Biochemist: Which surface of the DUF4258 domain-containing protein does this 88-residue minibinder cover?

Target sequence: MNFDKLKELCRLSRIKWSKHALERMQERNIRRDDVKNCIMHGEIIENYPDDFPHPSCLIYGYTINDRSVIHVVVSCNGENIGIITAYFPDSDEFENDLKTRKR

Starting binder: MSKERLKEEFDRILRERIRSSRVVRSKEQLERLDRMSDEELRKSLISLFKNGHMYATPELRKAIIKGIETNPEFLELGRRVIRELLSQ

Folding the sequences together gives this model.
């Protein structure tokens, strides 16, 4: 995944928010600005080139106001970013750095 | 877990993941799906479930991935589910 391209699309507000993703964000108290902040200032920590219908990646970053660690999974079809999910990571799936997947 | 329950969990999780990842609904994606070989589809389904850490426990994901690798019914079901969701 080309991160410079994702940031460009984010700046242009080319983000598709599916109903399903927005419902998960609401349940988790994650705002759209938190997702945008993660994309603009975060880092890609995993790539999923074989994902269908489009390649996706996991971005590590921070919420905008309280600077909590957040994970955002995005896809890109070349013209728009799709938000697959967003969540506050914990140590169940990730090491204490919240970047390295356990096992 | 029984084979039937495992297929039910596969169906449920795949629907959630595909619904979350659709950025553009198009006939082009249906045509892409129809052109995918079983090997290509298997690789993609495994990728989705490896990456689906917020949809299921690690143990459930591993069991589903083994099903995708070893049981052609998982490929048949996966193709049917994705086609259904792309046609909506």

Structural biologist: It covers strand residues, including the target's I84 and Y87, and a loop where acidic D50 and D51 precede nonpolar F52 and P53. It also reaches the target's H20, on a helix, and the charged loop residues E93, R101 and R103. The structures are all modelled, so read every effect on binding as a prediction rather than a measurement.

Biochemist: Let's call the best binder so far the parent, and make each substitution on it. What does the first trial, S44→Q in helix 3, do?

Structural biologist: It is predicted to weaken binding. The serine hydrogen-bonds to the backbone of target D50. With glutamine, the binder cannot be placed reliably, so the new contacts are unknown. A long side chain may fit poorly here.

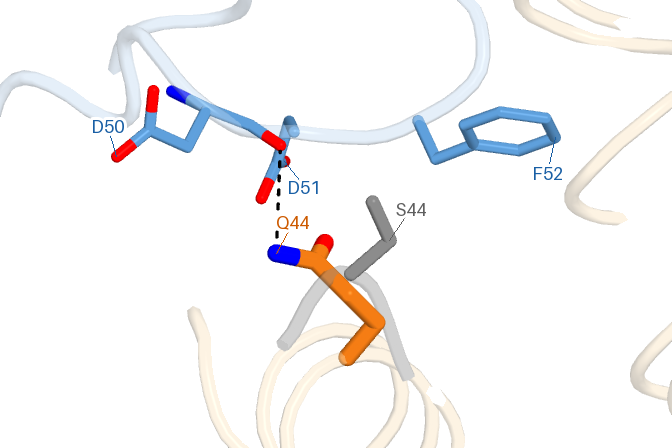
S44→Q near target D50, D51 and F52, with the old side chain gray, the new one orange and target residues blue. Here and below, any dashes link polar atoms that lie close in one sampled model; some don't hold up in repeat predictions, and the text doesn't count them.

Biochemist: What about Q29→T, S44→F and M54→Y together?

Structural biologist: That combination is predicted to be strongly deleterious. In the parent, Q29 of helix 2 rests on target P53, S44 bonds to target D50, and loop residue M54 lies against target Y87. The variant's pose is uncertain, and no single substitution can be blamed.

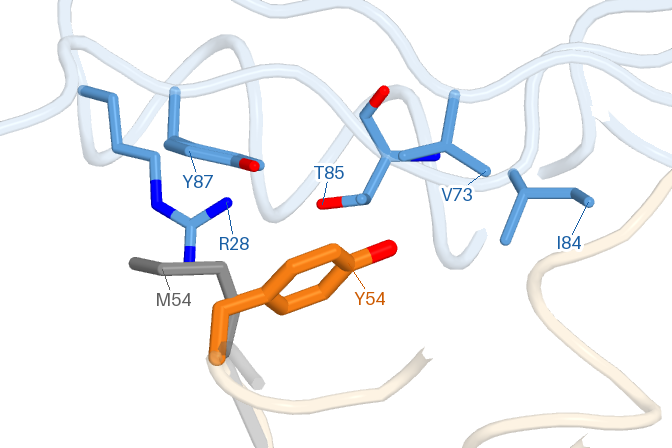
M54→Y, with the variant laid onto the parent's pose, near target V73, I84, T85 and Y87.

Biochemist: And P58→T, in helix 4?

Structural biologist: It is predicted to be neutral. Threonine's hydroxyl turns a packing contact with target E93 into a hydrogen bond, and binder M54 picks up target T85. The bond may do little more than replace bonds to water. The starting design remains the parent.

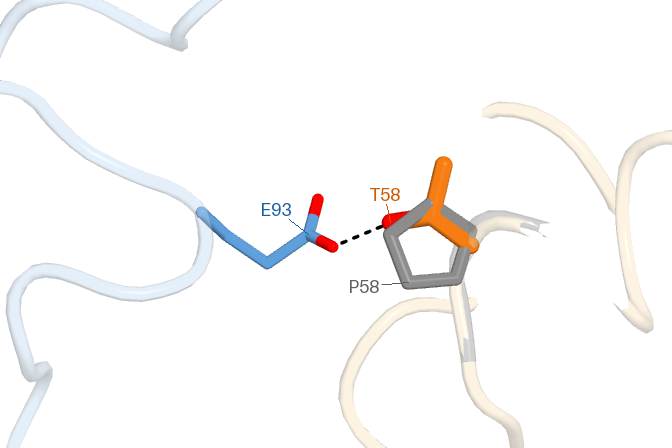
P58→T beside target E93.

Biochemist: How does A63→E, in the same helix, fare?

Structural biologist: It is predicted to be beneficial, and it is carried forward. Neither side chain touches the target consistently, and binder V23 loses its contact with target G82, so the contacts don't explain the gain.

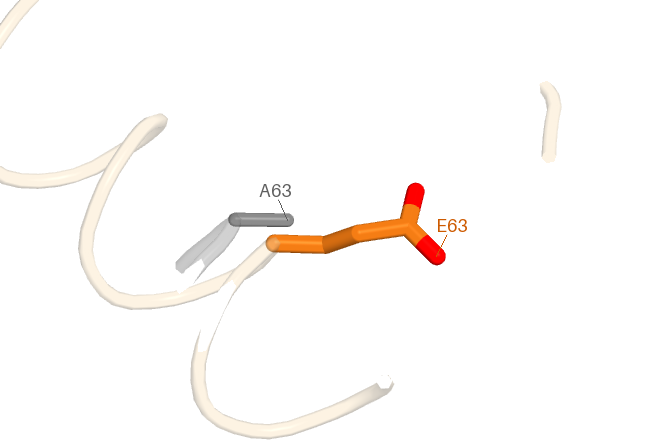
A63→E, with no target residue close enough to draw.

Biochemist: What happens with Q29→L in helix 2?

Structural biologist: Leucine is predicted to strengthen binding and joins E63 in the parent. It sits against target P53 as glutamine does, though binder L33 comes away from target F52. A medium-sized nonpolar side chain plausibly suits the proline ring better than an amide, which is costly to take out of water.

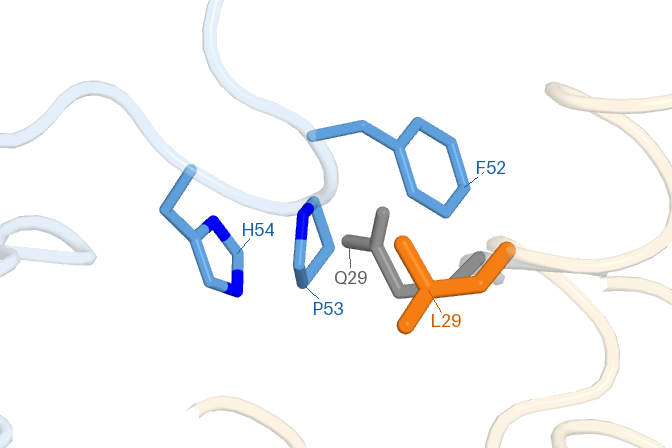
Q29→L beside target F52, P53 and H54.

Biochemist: And R32→F, one turn along?

Structural biologist: This one is predicted to be deleterious. Arginine both lies against target F52 and hydrogen-bonds to the backbone of target P53. Phenylalanine keeps the packing, but its ring cannot make that bond, which probably accounts for the loss.

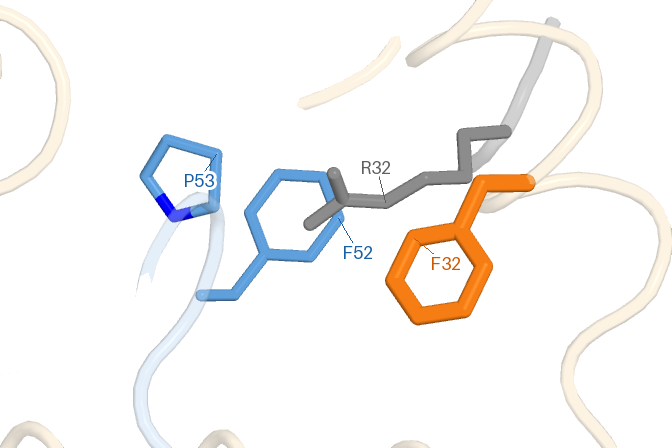
R32→F beside target F52 and P53.

Biochemist: What does R17→I do in helix 1?

Structural biologist: It is predicted to weaken binding greatly. The arginine forms a salt bridge with target D51 and leans on target I84, whereas isoleucine holds no lasting contact. This position seems to need reach and positive charge to engage both the acidic loop and the strand.

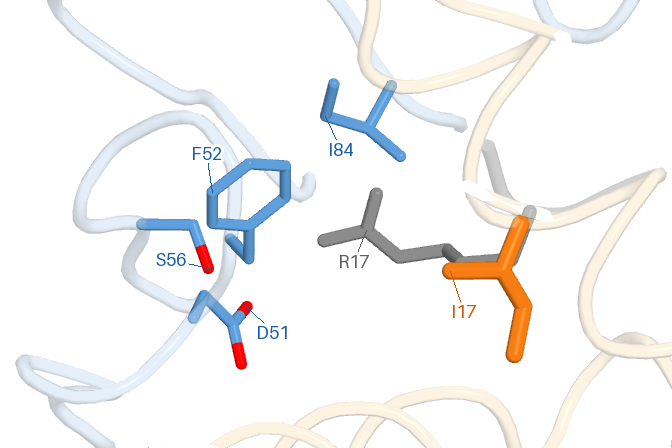
R17→I near target D51, F52, S56 and I84.

Biochemist: Suppose L29→E, S44→V and P58→R come together.

Structural biologist: The set is predicted to be strongly deleterious. Binder E29 meets target F52 and P53, while V44 only grazes target D50 and F52, without serine's hydrogen bond. Binder R58 reaches target E93 and K102 and bonds to the R103 backbone, where proline only brushes E93.

Elsewhere, binder L33 replaces M36 against target F52, binder R17 leaves target I84, and a salt bridge between binder E16 and target R24 breaks. Placing a carboxylate against nonpolar rings may be costly, but this trial doesn't isolate that.

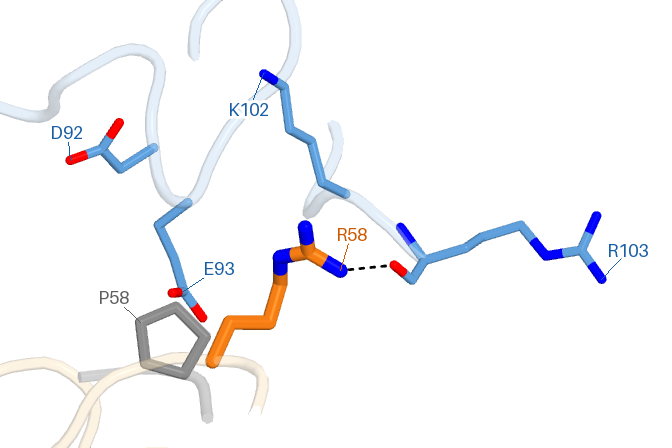
P58→R near target D92, E93, K102 and R103.

Biochemist: How about I18→M, S44→V and Y55→A?

Structural biologist: Together they are predicted to strengthen binding, and all three enter the parent. In helix 1, M18 settles against target F52, which isoleucine only skims. Binder V44 gives up serine's bond to target D50 and meets F52 too, as L29 now does. In a binder loop, A55 drops tyrosine's faint contact with target I84 and T85.

The binder also loses salt bridges from E16 and K43 to target R24 and D50, respectively, and L48 leaves target D51. Nonpolar packing around F52 may outweigh those losses, though the credit belongs to the set.

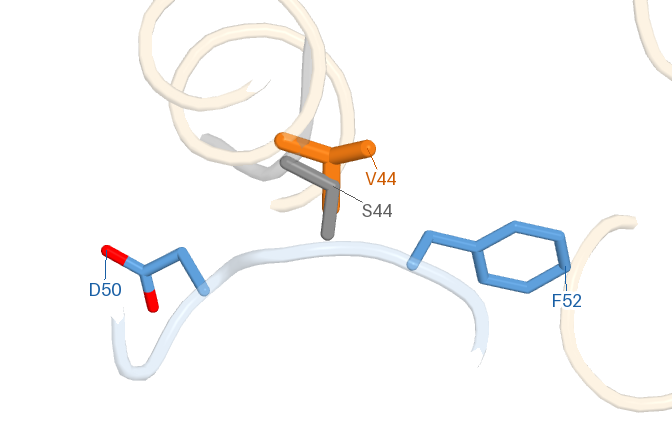
S44→V beside target D50 and F52.

Biochemist: What comes of D34→L in helix 2?

Structural biologist: Binding is predicted to weaken sharply, although neither residue has a stable contact with the target. Binder S20 moves from target I84 to H20, binder L33 replaces M18 on target F52, and binder R22 leaves target S18. The effect looks indirect, and its cause is unclear.

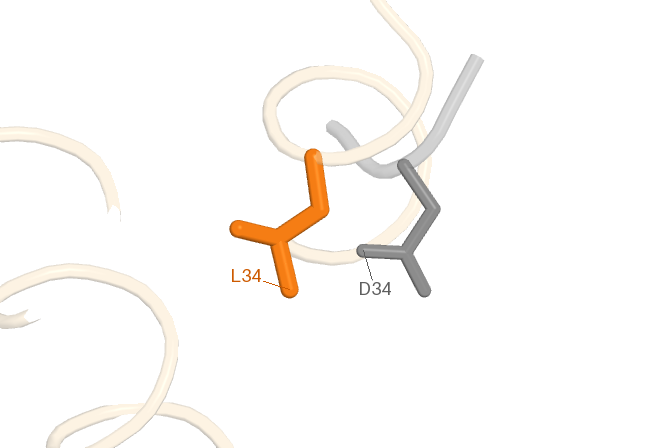
D34→L, with the old binder laid onto the new pose and no target residue close enough to draw.

Biochemist: And L48→Y in helix 3?

Structural biologist: Tyrosine is predicted to be deleterious. Leucine hardly reaches target D51 and F52, while tyrosine presses on both and hydrogen-bonds to the F52 backbone. Binder M18 loses F52, however, so the larger ring may disturb the packing around it.

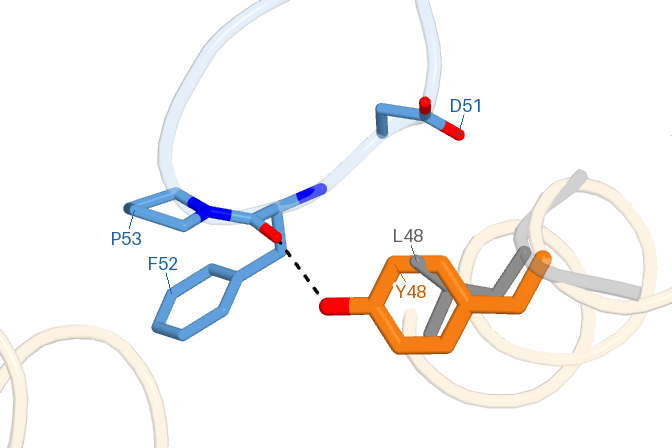
L48→Y near target D51, F52 and P53.

Biochemist: What about K43→G, also in helix 3?

Structural biologist: It is predicted to weaken binding. Lysine lies along target D50, and glycine keeps only a trace of that contact, although binder S47 gains packing against target D51. Removing a positive charge beside an acidic loop could hurt, as could glycine's tendency to loosen helices.

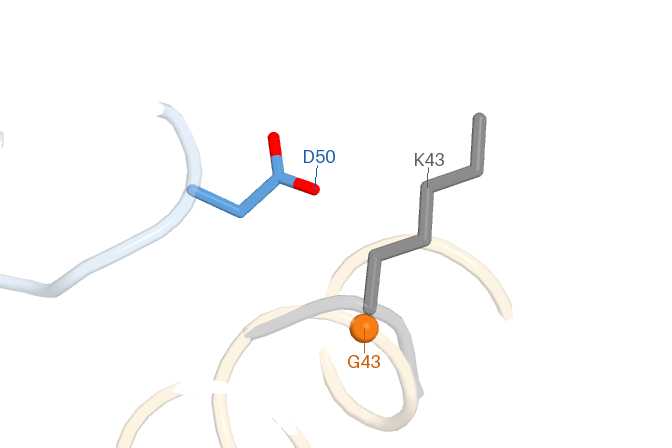
K43→G beside target D50.

Biochemist: Take S20→E, L29→F and P58→K as a group.

Structural biologist: They are predicted to be highly deleterious. In helix 1, binder position 20 exchanges packing on target I84 for contact and a hydrogen bond with target H20. Binder F29 adds target H54 to F52 and P53, and K58 trades target D92 and E93 for K102. The new contacts apparently don't compensate, but the three effects can't be separated.

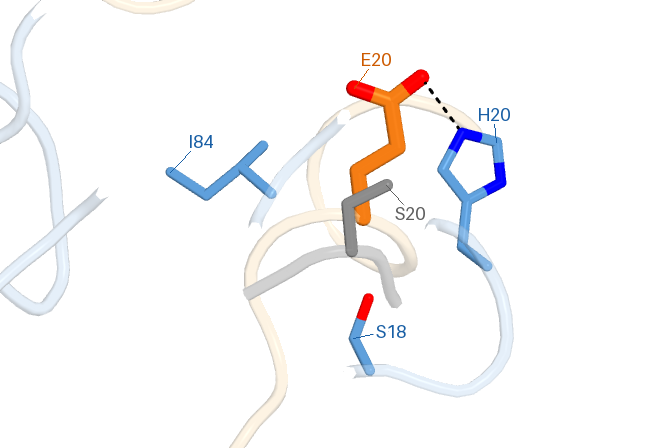
S20→E near target S18, H20 and I84.

Biochemist: How does R61→K in helix 4 compare with the parent?

Structural biologist: The swap is predicted to be neutral and isn't kept. Lysine preserves the salt bridge to target E93, though it sits near the like charge of target R101. Either positive side chain seems to serve.

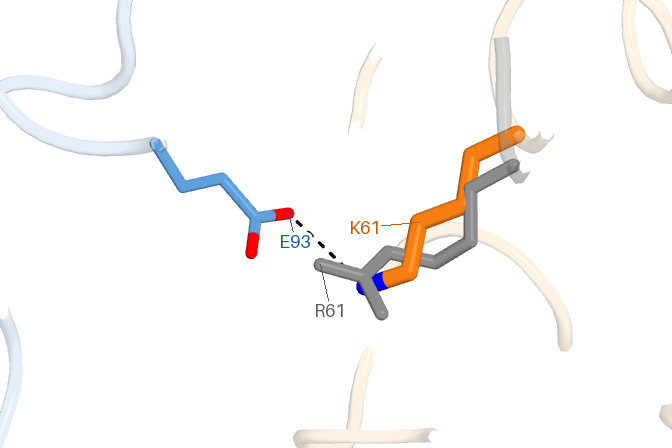
R61→K beside target E93.

Biochemist: What if L29→Q, V44→S and E63→A restore those starting residues?

Structural biologist: That is predicted to weaken binding greatly. Binder S44 recovers its bond to the target D50 backbone and Q29 keeps target P53, but both positions let go of target F52. The pose shifts, with binder V23 meeting target K16 and S18 and the binder's V24 backbone bonding to target H54. This fits a role for packing around F52, although position 63 changes too.

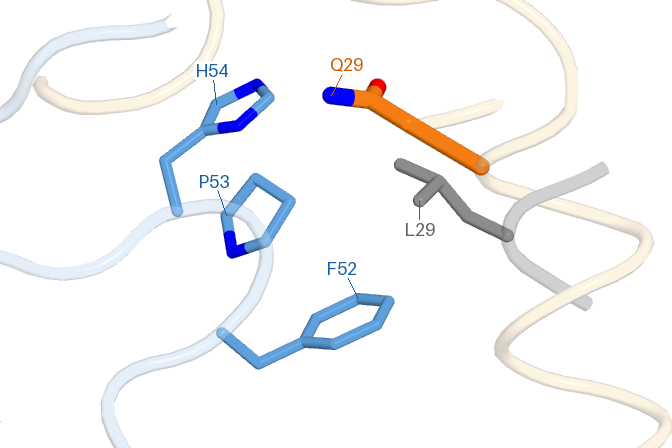
L29→Q beside target F52, P53 and H54.

Biochemist: And V23→M, in the loop after helix 1?

Structural biologist: Methionine is predicted to be neutral, so valine stays. Both rest on target P53. Binder I82 gains target F52 as M18 loses it, and binder S20 bonds to the target I84 backbone while R22 leaves target S18. These exchanges may roughly cancel.

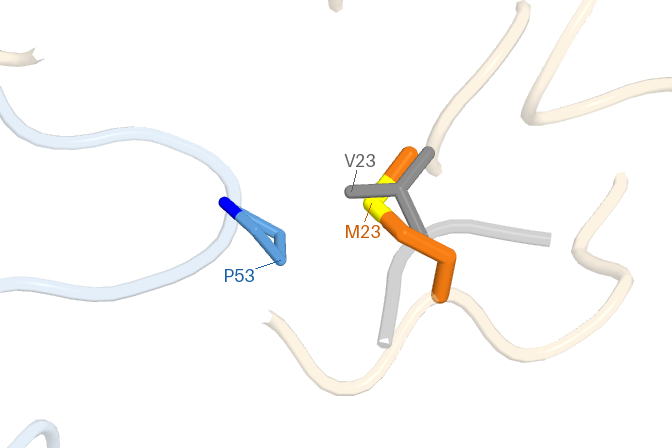
V23→M beside target P53.

Biochemist: What do E16→N, V23→F and P58→H do together?

Structural biologist: They are predicted to leave binding about the same, and the parent stands. In helix 1, N16 retains little of glutamate's contact with target H20, while binder F23 still covers target P53. Binder H58 adds hydrogen bonds to target D92, E93 and the R103 backbone, plus contact with K102. Binder M18 loses target F52. The richer polar network brings this set no net advantage.

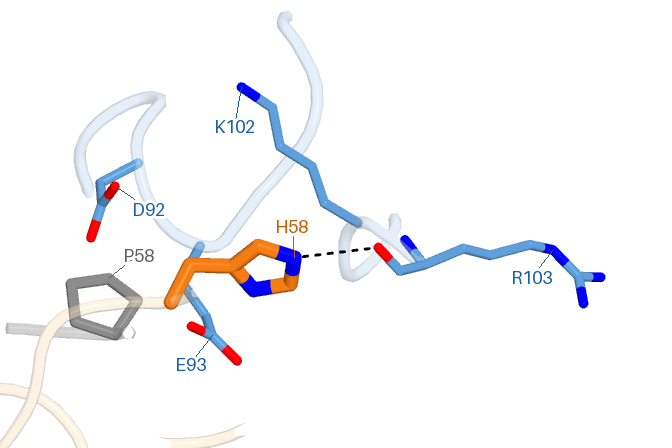
P58→H near target D92, E93, K102 and R103.

Biochemist: How about the reversions M18→I, L29→Q and V44→S?

Structural biologist: These are predicted to be strongly deleterious, even with binder E63 and A55 retained. Binder I18 only brushes target F52 and P53, Q29 lies on target P53 and H54, and S44 returns to the target D50 backbone. The pose moves, taking binder H53 from target Y87 to V73. All three substitutions give up packing on F52, which suggests that these positions matter as a group.

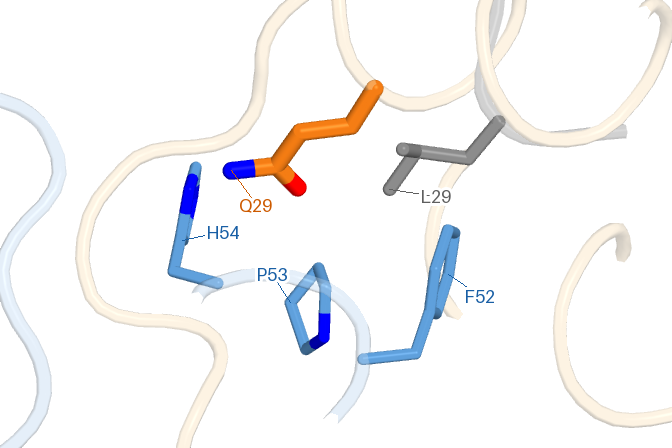
L29→Q near target F52, P53 and H54.

Biochemist: And L29→F on its own?

Structural biologist: Phenylalanine is predicted to weaken binding. Leucine spans target F52 and P53, whereas the ring lies on P53 and H54. Binder M18 also loses F52, though binder I82 gains it. Shape appears to matter here as well as hydrophobicity.

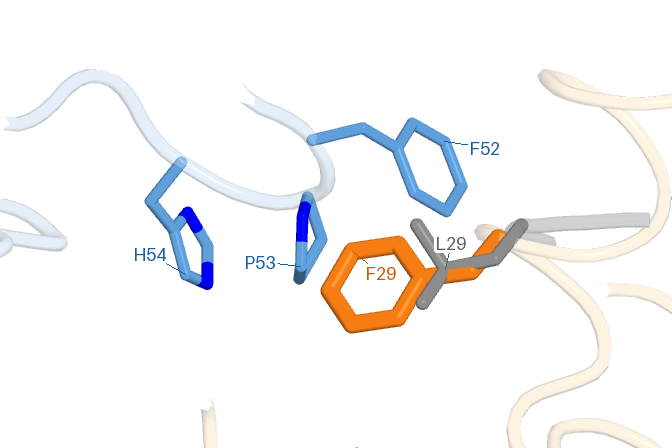
L29→F beside target F52, P53 and H54.

Biochemist: Which design comes out best overall?

Structural biologist: The one carrying I18→M, Q29→L, S44→V, Y55→A and A63→E. It is predicted to bind much more strongly than the starting design, and its interface is modelled with confidence.

Its sequence is: MSKERLKEEFDRILRERMRSSRVVRSKELLERLDRMSDEELRKVLISLFKNGHMAATPELRKEIIKGIETNPEFLELGRRVIRELLSQ

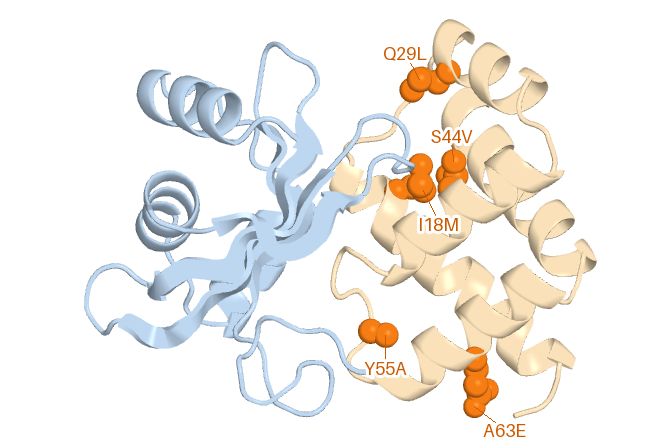
The whole final complex, with the target pale blue, the binder pale orange and side chains that differ from the start as orange spheres.

Biochemist: So what does this target want from a binder?

Structural biologist: The predictions favor moderately sized nonpolar side chains around target F52 and P53, supplied by binder M18, L29 and V44. Of these, only leucine has support from single substitutions. They also favor long, positive side chains along that loop: binder R17 for the salt bridge to target D51, R32 for the target P53 backbone, and K43 beside target D50.

The binder has more freedom at position 61, where arginine or lysine pairs with target E93, at 23, which takes valine or methionine, and at 58, which takes proline or threonine. Acidic residues are favored at binder positions 34 and 63, for reasons the contacts don't reveal.

The predictions disfavor aromatic rings at binder positions 29, 32 and 48, glutamine at 44, glycine at 43, and especially isoleucine at 17 or leucine at 34. On the whole, they favor enclosing target F52 while keeping the arginine contacts beside it over simply adding hydrogen bonds.